Designing a minibinder against flagellar protein FlbD

An arginine on a helix of the bacterial flagellar protein FlbD stood out in the binding site, lying beside a hydrophobic patch and between two helices of the starting 89-residue minibinder. Every structure and binding effect described here was computed rather than measured.

Target sequence: MIQVKRLDGQEMILNAELIFSIQKTPDTLISFTTGERLMVKESLEDILSKVIDYRRHINAPLPHVVKEVLYEDQLPSPEAAAASPKEEL

Starting binder: SRLDRLISNLVIAILRFDREPSARNFRVVLRYARALVKEASPKTAALIKDLVRDMYEELKRIAAAGDEGGSVTREDIEELREEVRELLQ

A model of the two together, with the target as the first chain:
């Protein structure tokens, strides 16, 4: 799960696992395996950094917050469709 | 550009490794990481080296847990050792 900012300034969270490709045209274009496409303000290097940082977070011991209990609770439906719901599945 | 392609390909290689950790998928990460470390900003290069180190440690844990028939063998770990050391220097 990484946070990005769309060109209109609205922030959103996307599921990195659904990314099919990224390219610069000249803004950053993220293409998803669903066929959807998203233009974001972040650079390609920013996206790479966010993917690496997210990966490190899921491999680190979580502080108190999320790991105490396994839930099915997910993000709201639209973001959940892009999100990784799968830690327990 | 070449740099943009390397970044895009590395992102995709990272995501593929995370879906299916294996020596083969790690070698794809290494291929793009090695090229990109030479051309990326010092900050991005450092993140890529951290990524490679973390992935190699992950593969070592997988090899230790799955004695045989798994996606990663102890022989794989030995073959990768020098490639990883060269990149991290």
């Amino acid at each position: 799960m990484i946070q990005v900012k769309r060109l209109d300034g609205q922030e959103m969270i996307l599921n990195a696992e659904l990314i099919f490709s990224i390219q610069k045209t000249p803004d950053t274009l993220i293409s998803f395996t669903t066929g959807e496409r998203l233009m974001v303000k972040e650079s390609l290097e920013d996206i790479l950094s966010k993917v690496i940082d997210y990966r490190r977070h899921i491999n680190a011991p979580l502080p108190h917050v999320v790991k105490e209990v396994l839930y099915e609770d997910q993000l709201p439906s639209p973001e959940a469709a892009a999100a990784s719901p799968k830690e327990e599945l | 550009s070449r740099l943009d392609r390397l970044i895009s390909n590395l992102v995709i290689a990272i995501l593929r490794f995370d879906r299916e950790p294996s020596a083969r998928n790690f070698r794809v990460v290494l291929r793009y990481a090695r090229a990109l470390v030479k051309e990326a900003s010092p900050k991005t290069a450092a993140l890529i080296k951290d990524l490679v180190r973390d992935m190699y440690e992950e593969l070592k844990r997988i090899a230790a847990a799955g004695d045989e028939g798994g996606s990663v063998t102890r022989e794989d770990i030995e073959e990768l050792r020098e490639e990883v050391r060269e990149l991290l220097q």

That arginine was the target's Arg55. The binder's first helix crossed the target's Ile22, Leu44, Leu48 and Val51, while its third ran along Glu45, Ile52, Arg55 and Arg56. Each variant was built on, and compared with, the best design so far, called the reference. All swaps were in the binder.

1. The predicted affinity of the Asp67→Gly + Ile77→Val variant came out even with the reference. Position 67, in a loop, and position 77, in the fourth helix, had no lasting contact with the target before or after. The starting design remained the reference.

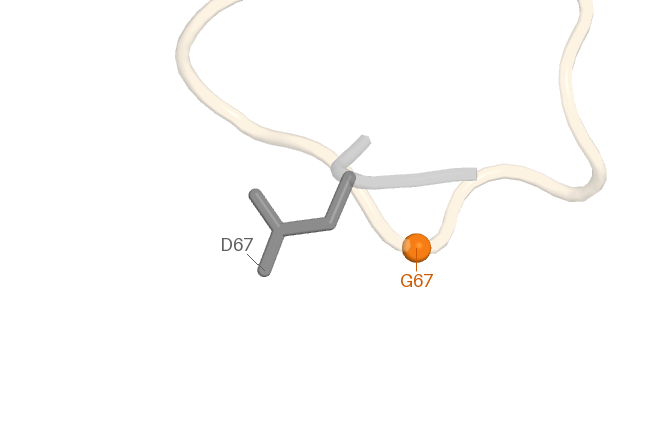
Asp67→Gly, with no target residue near enough to draw; close-ups show the old side chain in gray, the new in orange and target residues in blue. These views use one predicted model apiece and draw its polar contacts as dashes; the text goes by what most predictions agree on, which may be fewer bonds.

2. Binding after Ser8→Leu + Glu58→Asp was predicted to be far weaker. Ser8, on the first helix, had hydrogen-bonded to the backbone of the target's Ile22; leucine touched that residue but could not make the bond. The shorter Asp58, on the third helix, kept the salt bridge to the target's Arg55. Crowding at position 8 was a plausible cause, though the swaps were not separated.

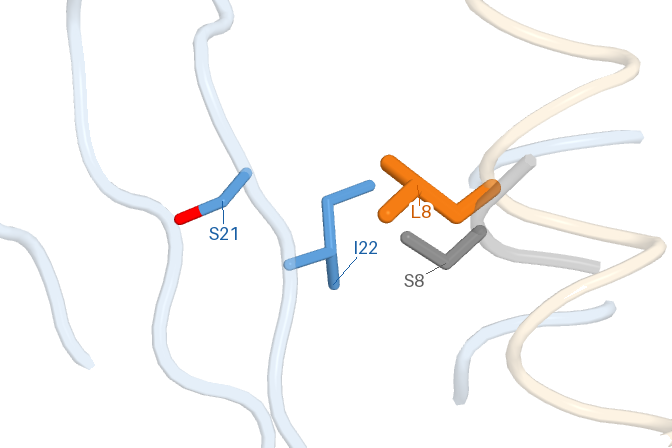
Ser8→Leu beside the target's Ser21 and Ile22.

3. When Ser8→Phe + Val11→Leu + Ala40→Arg was modeled, the complex was destabilized. Phe8 lay against the target's Ser21 and Ile22 without the hydrogen bond, and Leu11 kept Ile22 but traded Leu48 for Val51. Arg40, in a loop, gained a salt bridge to the target's Glu45, while the binder's Arg19 lost its bond to the target's Glu17 backbone. Bulkier side chains may have seated the first helix less well.

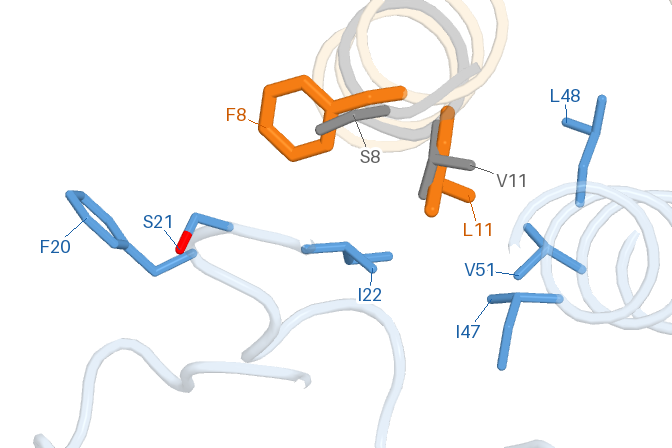
Val11→Leu and Ser8→Phe near the target's Ser21, Ile22, Leu48 and Val51.

4. The computed affinity of the Leu10→Phe + Glu58→Leu variant fell behind the reference. Phe10 still met the target's Leu48, but Leu58 gave up the salt bridge to Arg55, and the binder shifted. New contacts with the target's Leu75 and Ala82 apparently did not compensate.

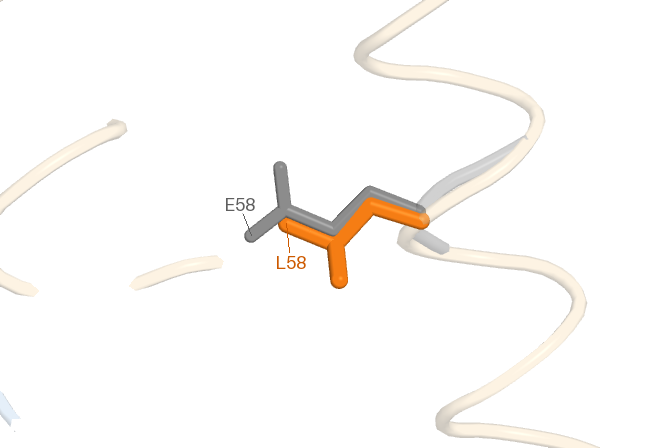
Glu58→Leu, with the old binder laid onto the new pose and no target residue near enough to draw.

5. Binding after Val11→Ile + Glu82→Arg was predicted to be stronger. Isoleucine kept valine's contacts with the target's Ile22 and Leu48 and also reached Ile47, suggesting that one extra carbon filled the hydrophobic patch better. Position 82, on the fourth helix, had no lasting target contact either way, though its charge reversal could have contributed. Both swaps entered the reference.

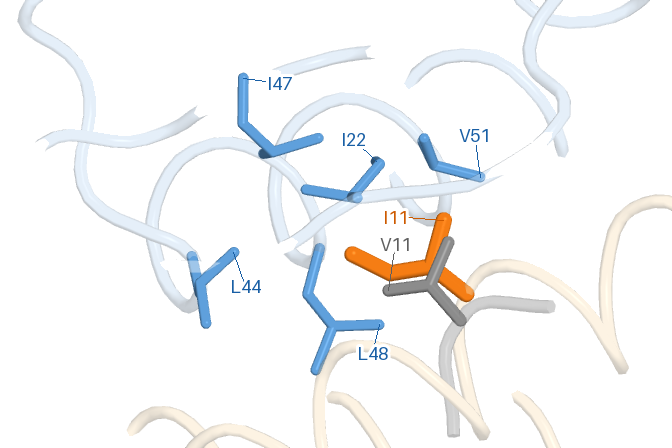
Val11→Ile among the target's Ile22, Leu44, Ile47, Leu48 and Val51.

6. Modeling Asp18→Trp + Lys60→Pro gave a less stable complex. Tryptophan, on the first helix, rested against the target's Tyr54 and Arg55 but could not replace aspartate's salt bridge, and the binder's Glu58 lost its own bridge to Arg55. Position 60 was clear of the target, although proline may have distorted the third helix.

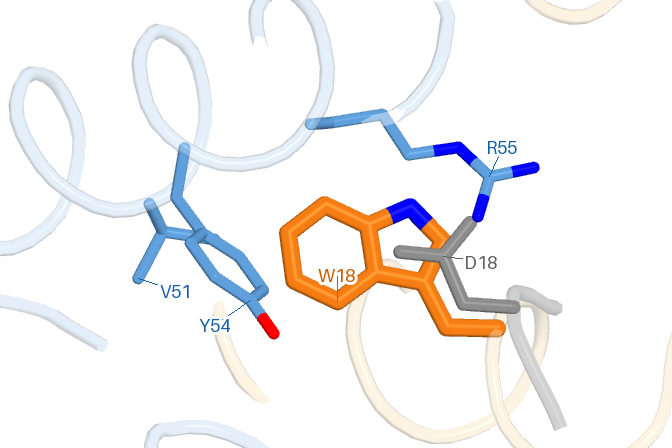
Asp18→Trp near the target's Val51, Tyr54 and Arg55.

7. The Asp4→Glu + Leu10→Asn + Ala40→Glu variant trailed the reference in predicted affinity. Glu4 added the target's Lys24 to an existing contact with Leu44. However, polar Asn10 only grazed the target's Leu48, which leucine had covered, and Glu40 brought a negative charge close to the target's Glu45. Either change could have accounted for the loss.

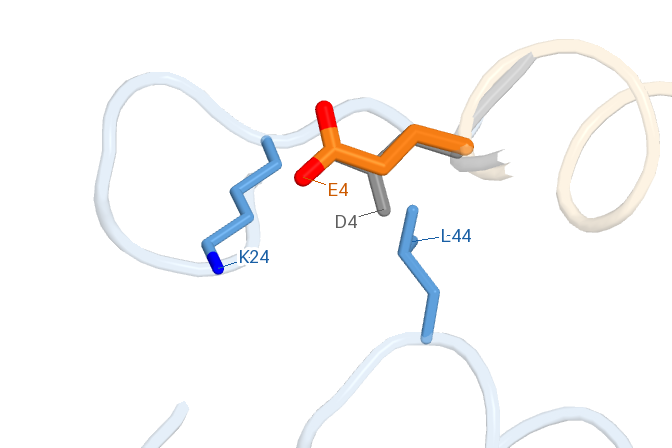
Asp4→Glu beside the target's Lys24 and Leu44.

8. Binding after Glu57→Ile was computed to be stronger. The glutamate, on the third helix, had made no lasting target contact, whereas isoleucine nestled against the target's Pro61, Val66 and Val69. The binder's Tyr56 and Arg53 also picked up the target's Val69 and Leu70, respectively. A nonpolar side chain seemed to give this stretch of the target a surface to settle on. The variant became the reference.

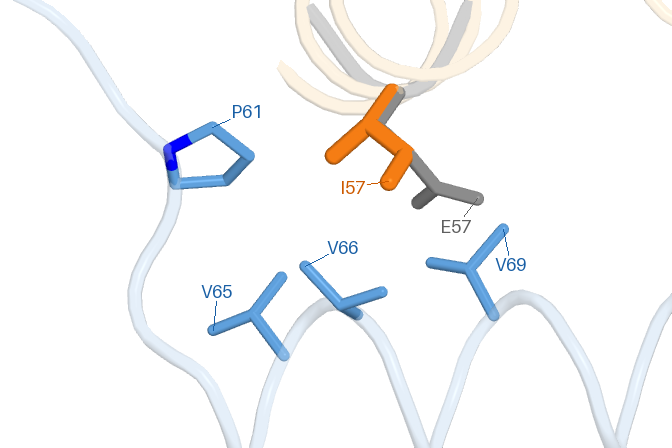
Glu57→Ile with the target's Pro61, Val66 and Val69, the old binder laid onto the new pose.

9. When Met55→Glu + Glu58→Trp was modeled, the stability of the complex was essentially unaffected. Trp58 lost the salt bridge and merely brushed the target's Arg55 and Asn59, but the binder's Glu55 formed a bridge to Arg55 where methionine had only touched it. Moving the acid one helical turn may have balanced the loss. Neither swap was kept.

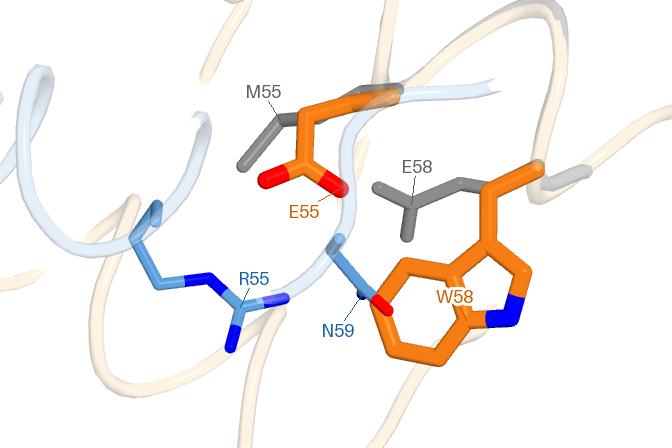
Glu58→Trp and Met55→Glu near the target's Arg55 and Asn59.

10. The predicted affinity of the Glu58→Gln variant was level with the reference, which stayed in place. Glutamine replaced the salt bridge to the target's Arg55 with a hydrogen bond, so a neutral polar partner appeared sufficient here.

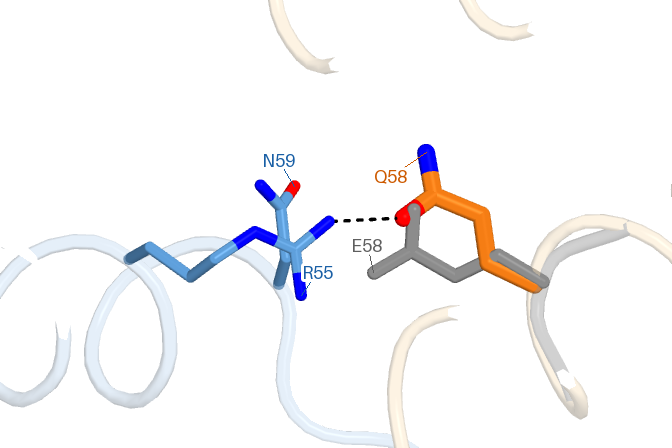
Glu58→Gln beside the target's Arg55 and Asn59.

11. Binding after Asp18→Trp + Arg81→Pro was predicted to be much weaker. Trp18 spread over the target's Glu17, Tyr54, Arg55 and Ile58, again at the cost of the salt bridge, and the binder's Leu51 and Met55 lost contact with Arg55. Pro81 gave up arginine's contact with the target's Asp73 and may have disrupted the fourth helix. Both Trp18 variants carried a helical proline, so the tryptophan's share of the loss remained unknown.

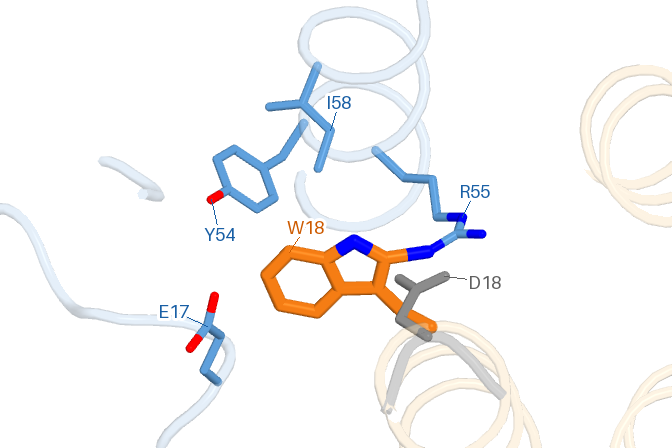
Asp18→Trp near the target's Glu17, Tyr54, Arg55 and Ile58, the old binder laid onto the new pose.

12. With Asp50→Arg + Asp54→Arg, the modeled complex was destabilized. Both aspartates, on the third helix, had formed salt bridges with the target's Arg56. Arg50 now placed a positive charge near it, and Arg54 only skimmed the target's Arg56, Asn59 and Ala60. The binder shifted and lost its contacts with the target's Val69, Leu70 and Asp73. Replacing attraction with repulsion was the likely cause.

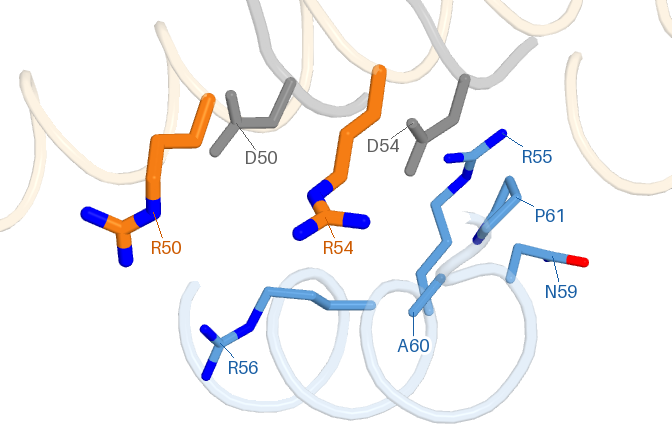
Asp54→Arg and Asp50→Arg near the target's Arg55, Arg56, Asn59 and Ala60.

13. The computed affinity of the Val29→Ala + Leu51→Glu + Ile57→Phe variant came out ahead of the reference. Glu51, on the third helix, kept leucine's contacts with the target's Ile52 and Arg55 and added a salt bridge to Arg55. The pose shifted, and Phe57 met the target's Glu87 and terminal Leu89 instead of Pro61, Val66 and Val69. Position 29, on the second helix, stayed clear of the target. This comparison could not divide the credit, and all three swaps were carried forward.

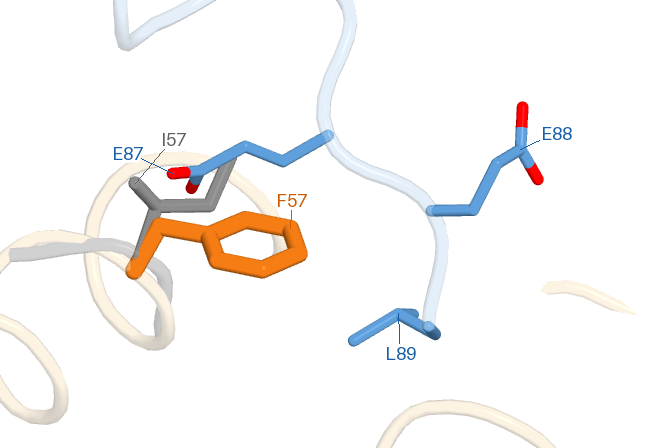
Ile57→Phe with the target's Glu87, Glu88 and Leu89, the old binder laid onto the new pose.

14. Binding after Glu58→Met was predicted to be weaker. In the current reference, Glu58 formed a salt bridge with the target's Arg55 and a hydrogen bond with Asn59. Methionine made neither and scarcely reached Arg55, suggesting that the polar tip mattered more than side-chain length.

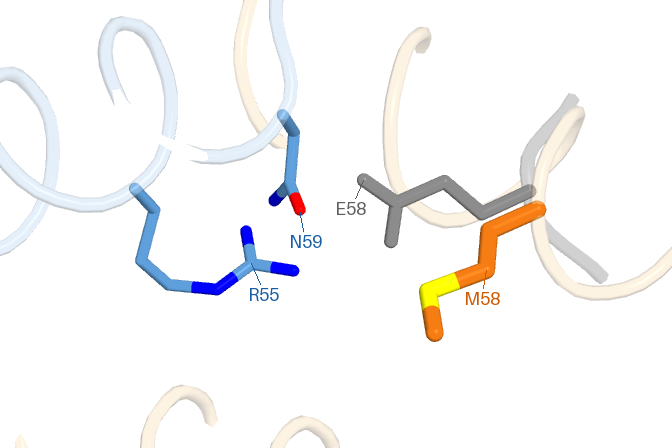
Glu58→Met beside the target's Arg55 and Asn59.

15. When Ile12→Val + Glu58→Gln + Arg74→Pro was modeled, the complex was about as stable as before. Val12, on the first helix, preserved the contact with the target's Ser21. Gln58 lost the bond to the target's Asn59 but held Arg55 through a hydrogen bond. Position 74, in the fourth helix, had no lasting target contact in either form. The reference was unchanged.

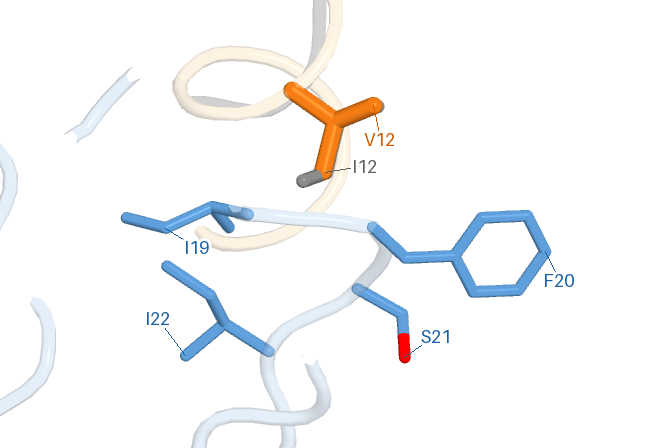
Ile12→Val along the target's Ile19, Phe20, Ser21 and Ile22.

16. The predicted affinity of the Glu51→Leu variant came out behind the reference. Restoring leucine preserved the contacts with the target's Ile52 and Arg55 but removed the salt bridge, and the binder's Leu47 slipped off Ile52. This reversal isolated one swap from variant 13 and supported a contribution from Glu51, probably through its charge.

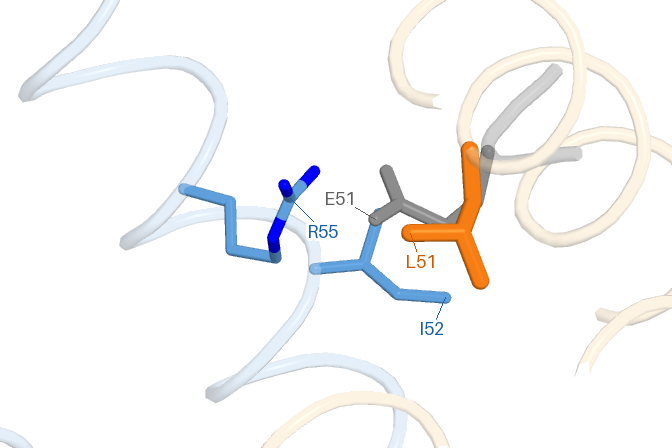
Glu51→Leu beside the target's Ile52 and Arg55.

17. Binding after Leu15→Tyr + Glu58→Tyr was computed to be far weaker. On the first helix, Tyr15 kept the target's Val51 but left Ile19 for Ala16 and Glu17. Tyr58 lost the bonds to the target's Arg55 and Asn59, and the binder shifted. The ring at position 15 may have fitted poorly, compounding the loss of polar contacts at 58.

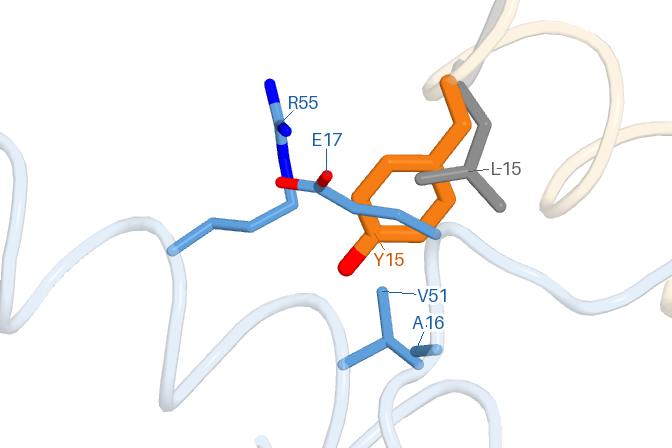
Leu15→Tyr near the target's Ala16, Glu17, Val51 and Arg55, the old binder laid onto the new pose.

18. Modeling Ile12→Val + Glu58→Gln left the stability of the complex much the same. Val12 again touched the target's Ser21, and Gln58 hydrogen-bonded to Arg55. A new salt bridge between the binder's Arg61 and the target's Glu87 brought no clear net gain. The match with variant 15 suggested that its proline had mattered little. Neither swap was adopted.

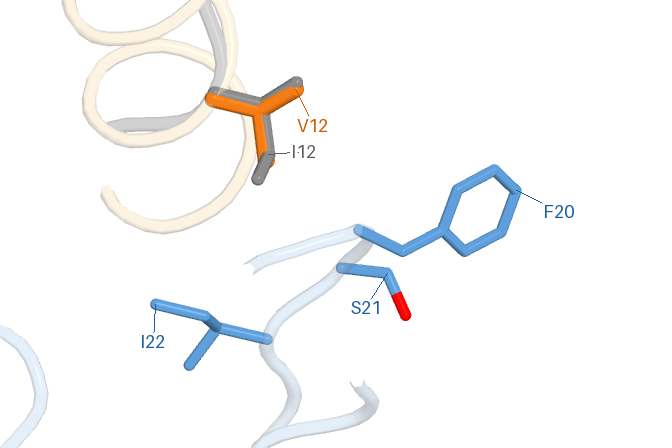
Ile12→Val beside the target's Phe20, Ser21 and Ile22, the old binder laid onto the new pose.

19. The predicted affinity of the Ser8→Ala variant came out even with the reference. Alanine lost the hydrogen bond to the target's Ile22 backbone and made only faint contact there. The bond therefore seemed dispensable, so if position 8 contributed to the losses in variants 2 and 3, bulk was the likelier reason. Serine was retained.

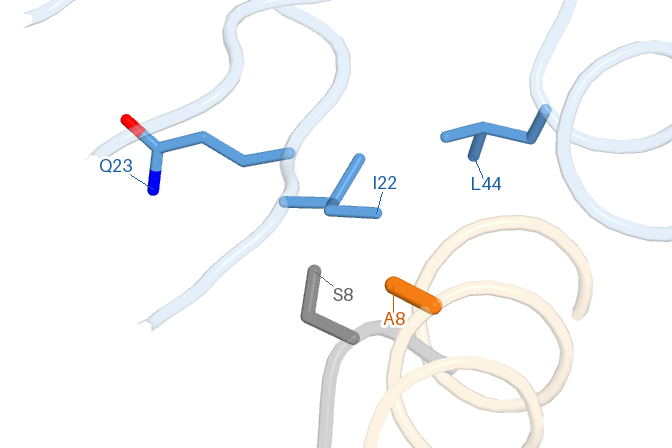
Ser8→Ala near the target's Ile22, Gln23 and Leu44.

The best design overall was variant 13, which differed from the start by Val11→Ile + Val29→Ala + Leu51→Glu + Glu57→Phe + Glu82→Arg. It was predicted to bind far better than the starting design, with a confidently modeled interface.

Final binder: SRLDRLISNLIIAILRFDREPSARNFRVALRYARALVKEASPKTAALIKDEVRDMYFELKRIAAAGDEGGSVTREDIEELRREVRELLQ

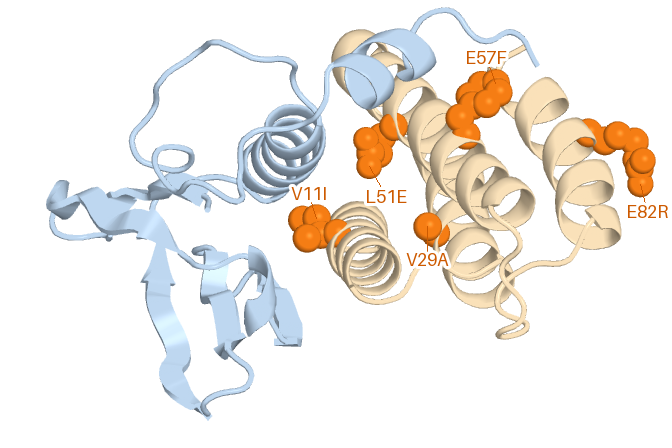
The final complex, with the target in pale blue, the binder in pale orange and side chains that differ from the start as orange spheres.

Against this target, the predictions favored acidic partners for its two adjacent arginines. The binder's Asp18, Glu51 and Glu58 surrounded the target's Arg55, while Asp50 and Asp54 paired with Arg56. Single swaps supported glutamate over leucine at position 51, and glutamate or glutamine over methionine at 58.

On the first helix, the predictions favored moderate aliphatic side chains, with Ile7, Leu10, Ile11 and Leu15 covering the target's Ile19, Ile22, Leu44, Ile47, Leu48 and Val51. Position 8 appeared to need a small residue, serine or alanine, and position 12 accepted isoleucine or valine. At 57, a hydrophobic side chain was favored, though its partners on the target changed between models, making those contacts less certain.

The predictions argued against positive charges at positions 50 and 54, and against a nonpolar residue at 58 without a replacement partner for the target's Arg55. On evidence from combined swaps only, they also disfavored bulk at 8, aromatic rings at 10, 15 and 18, asparagine at 10, an acid facing the target's Glu45, and proline at 60 or 81.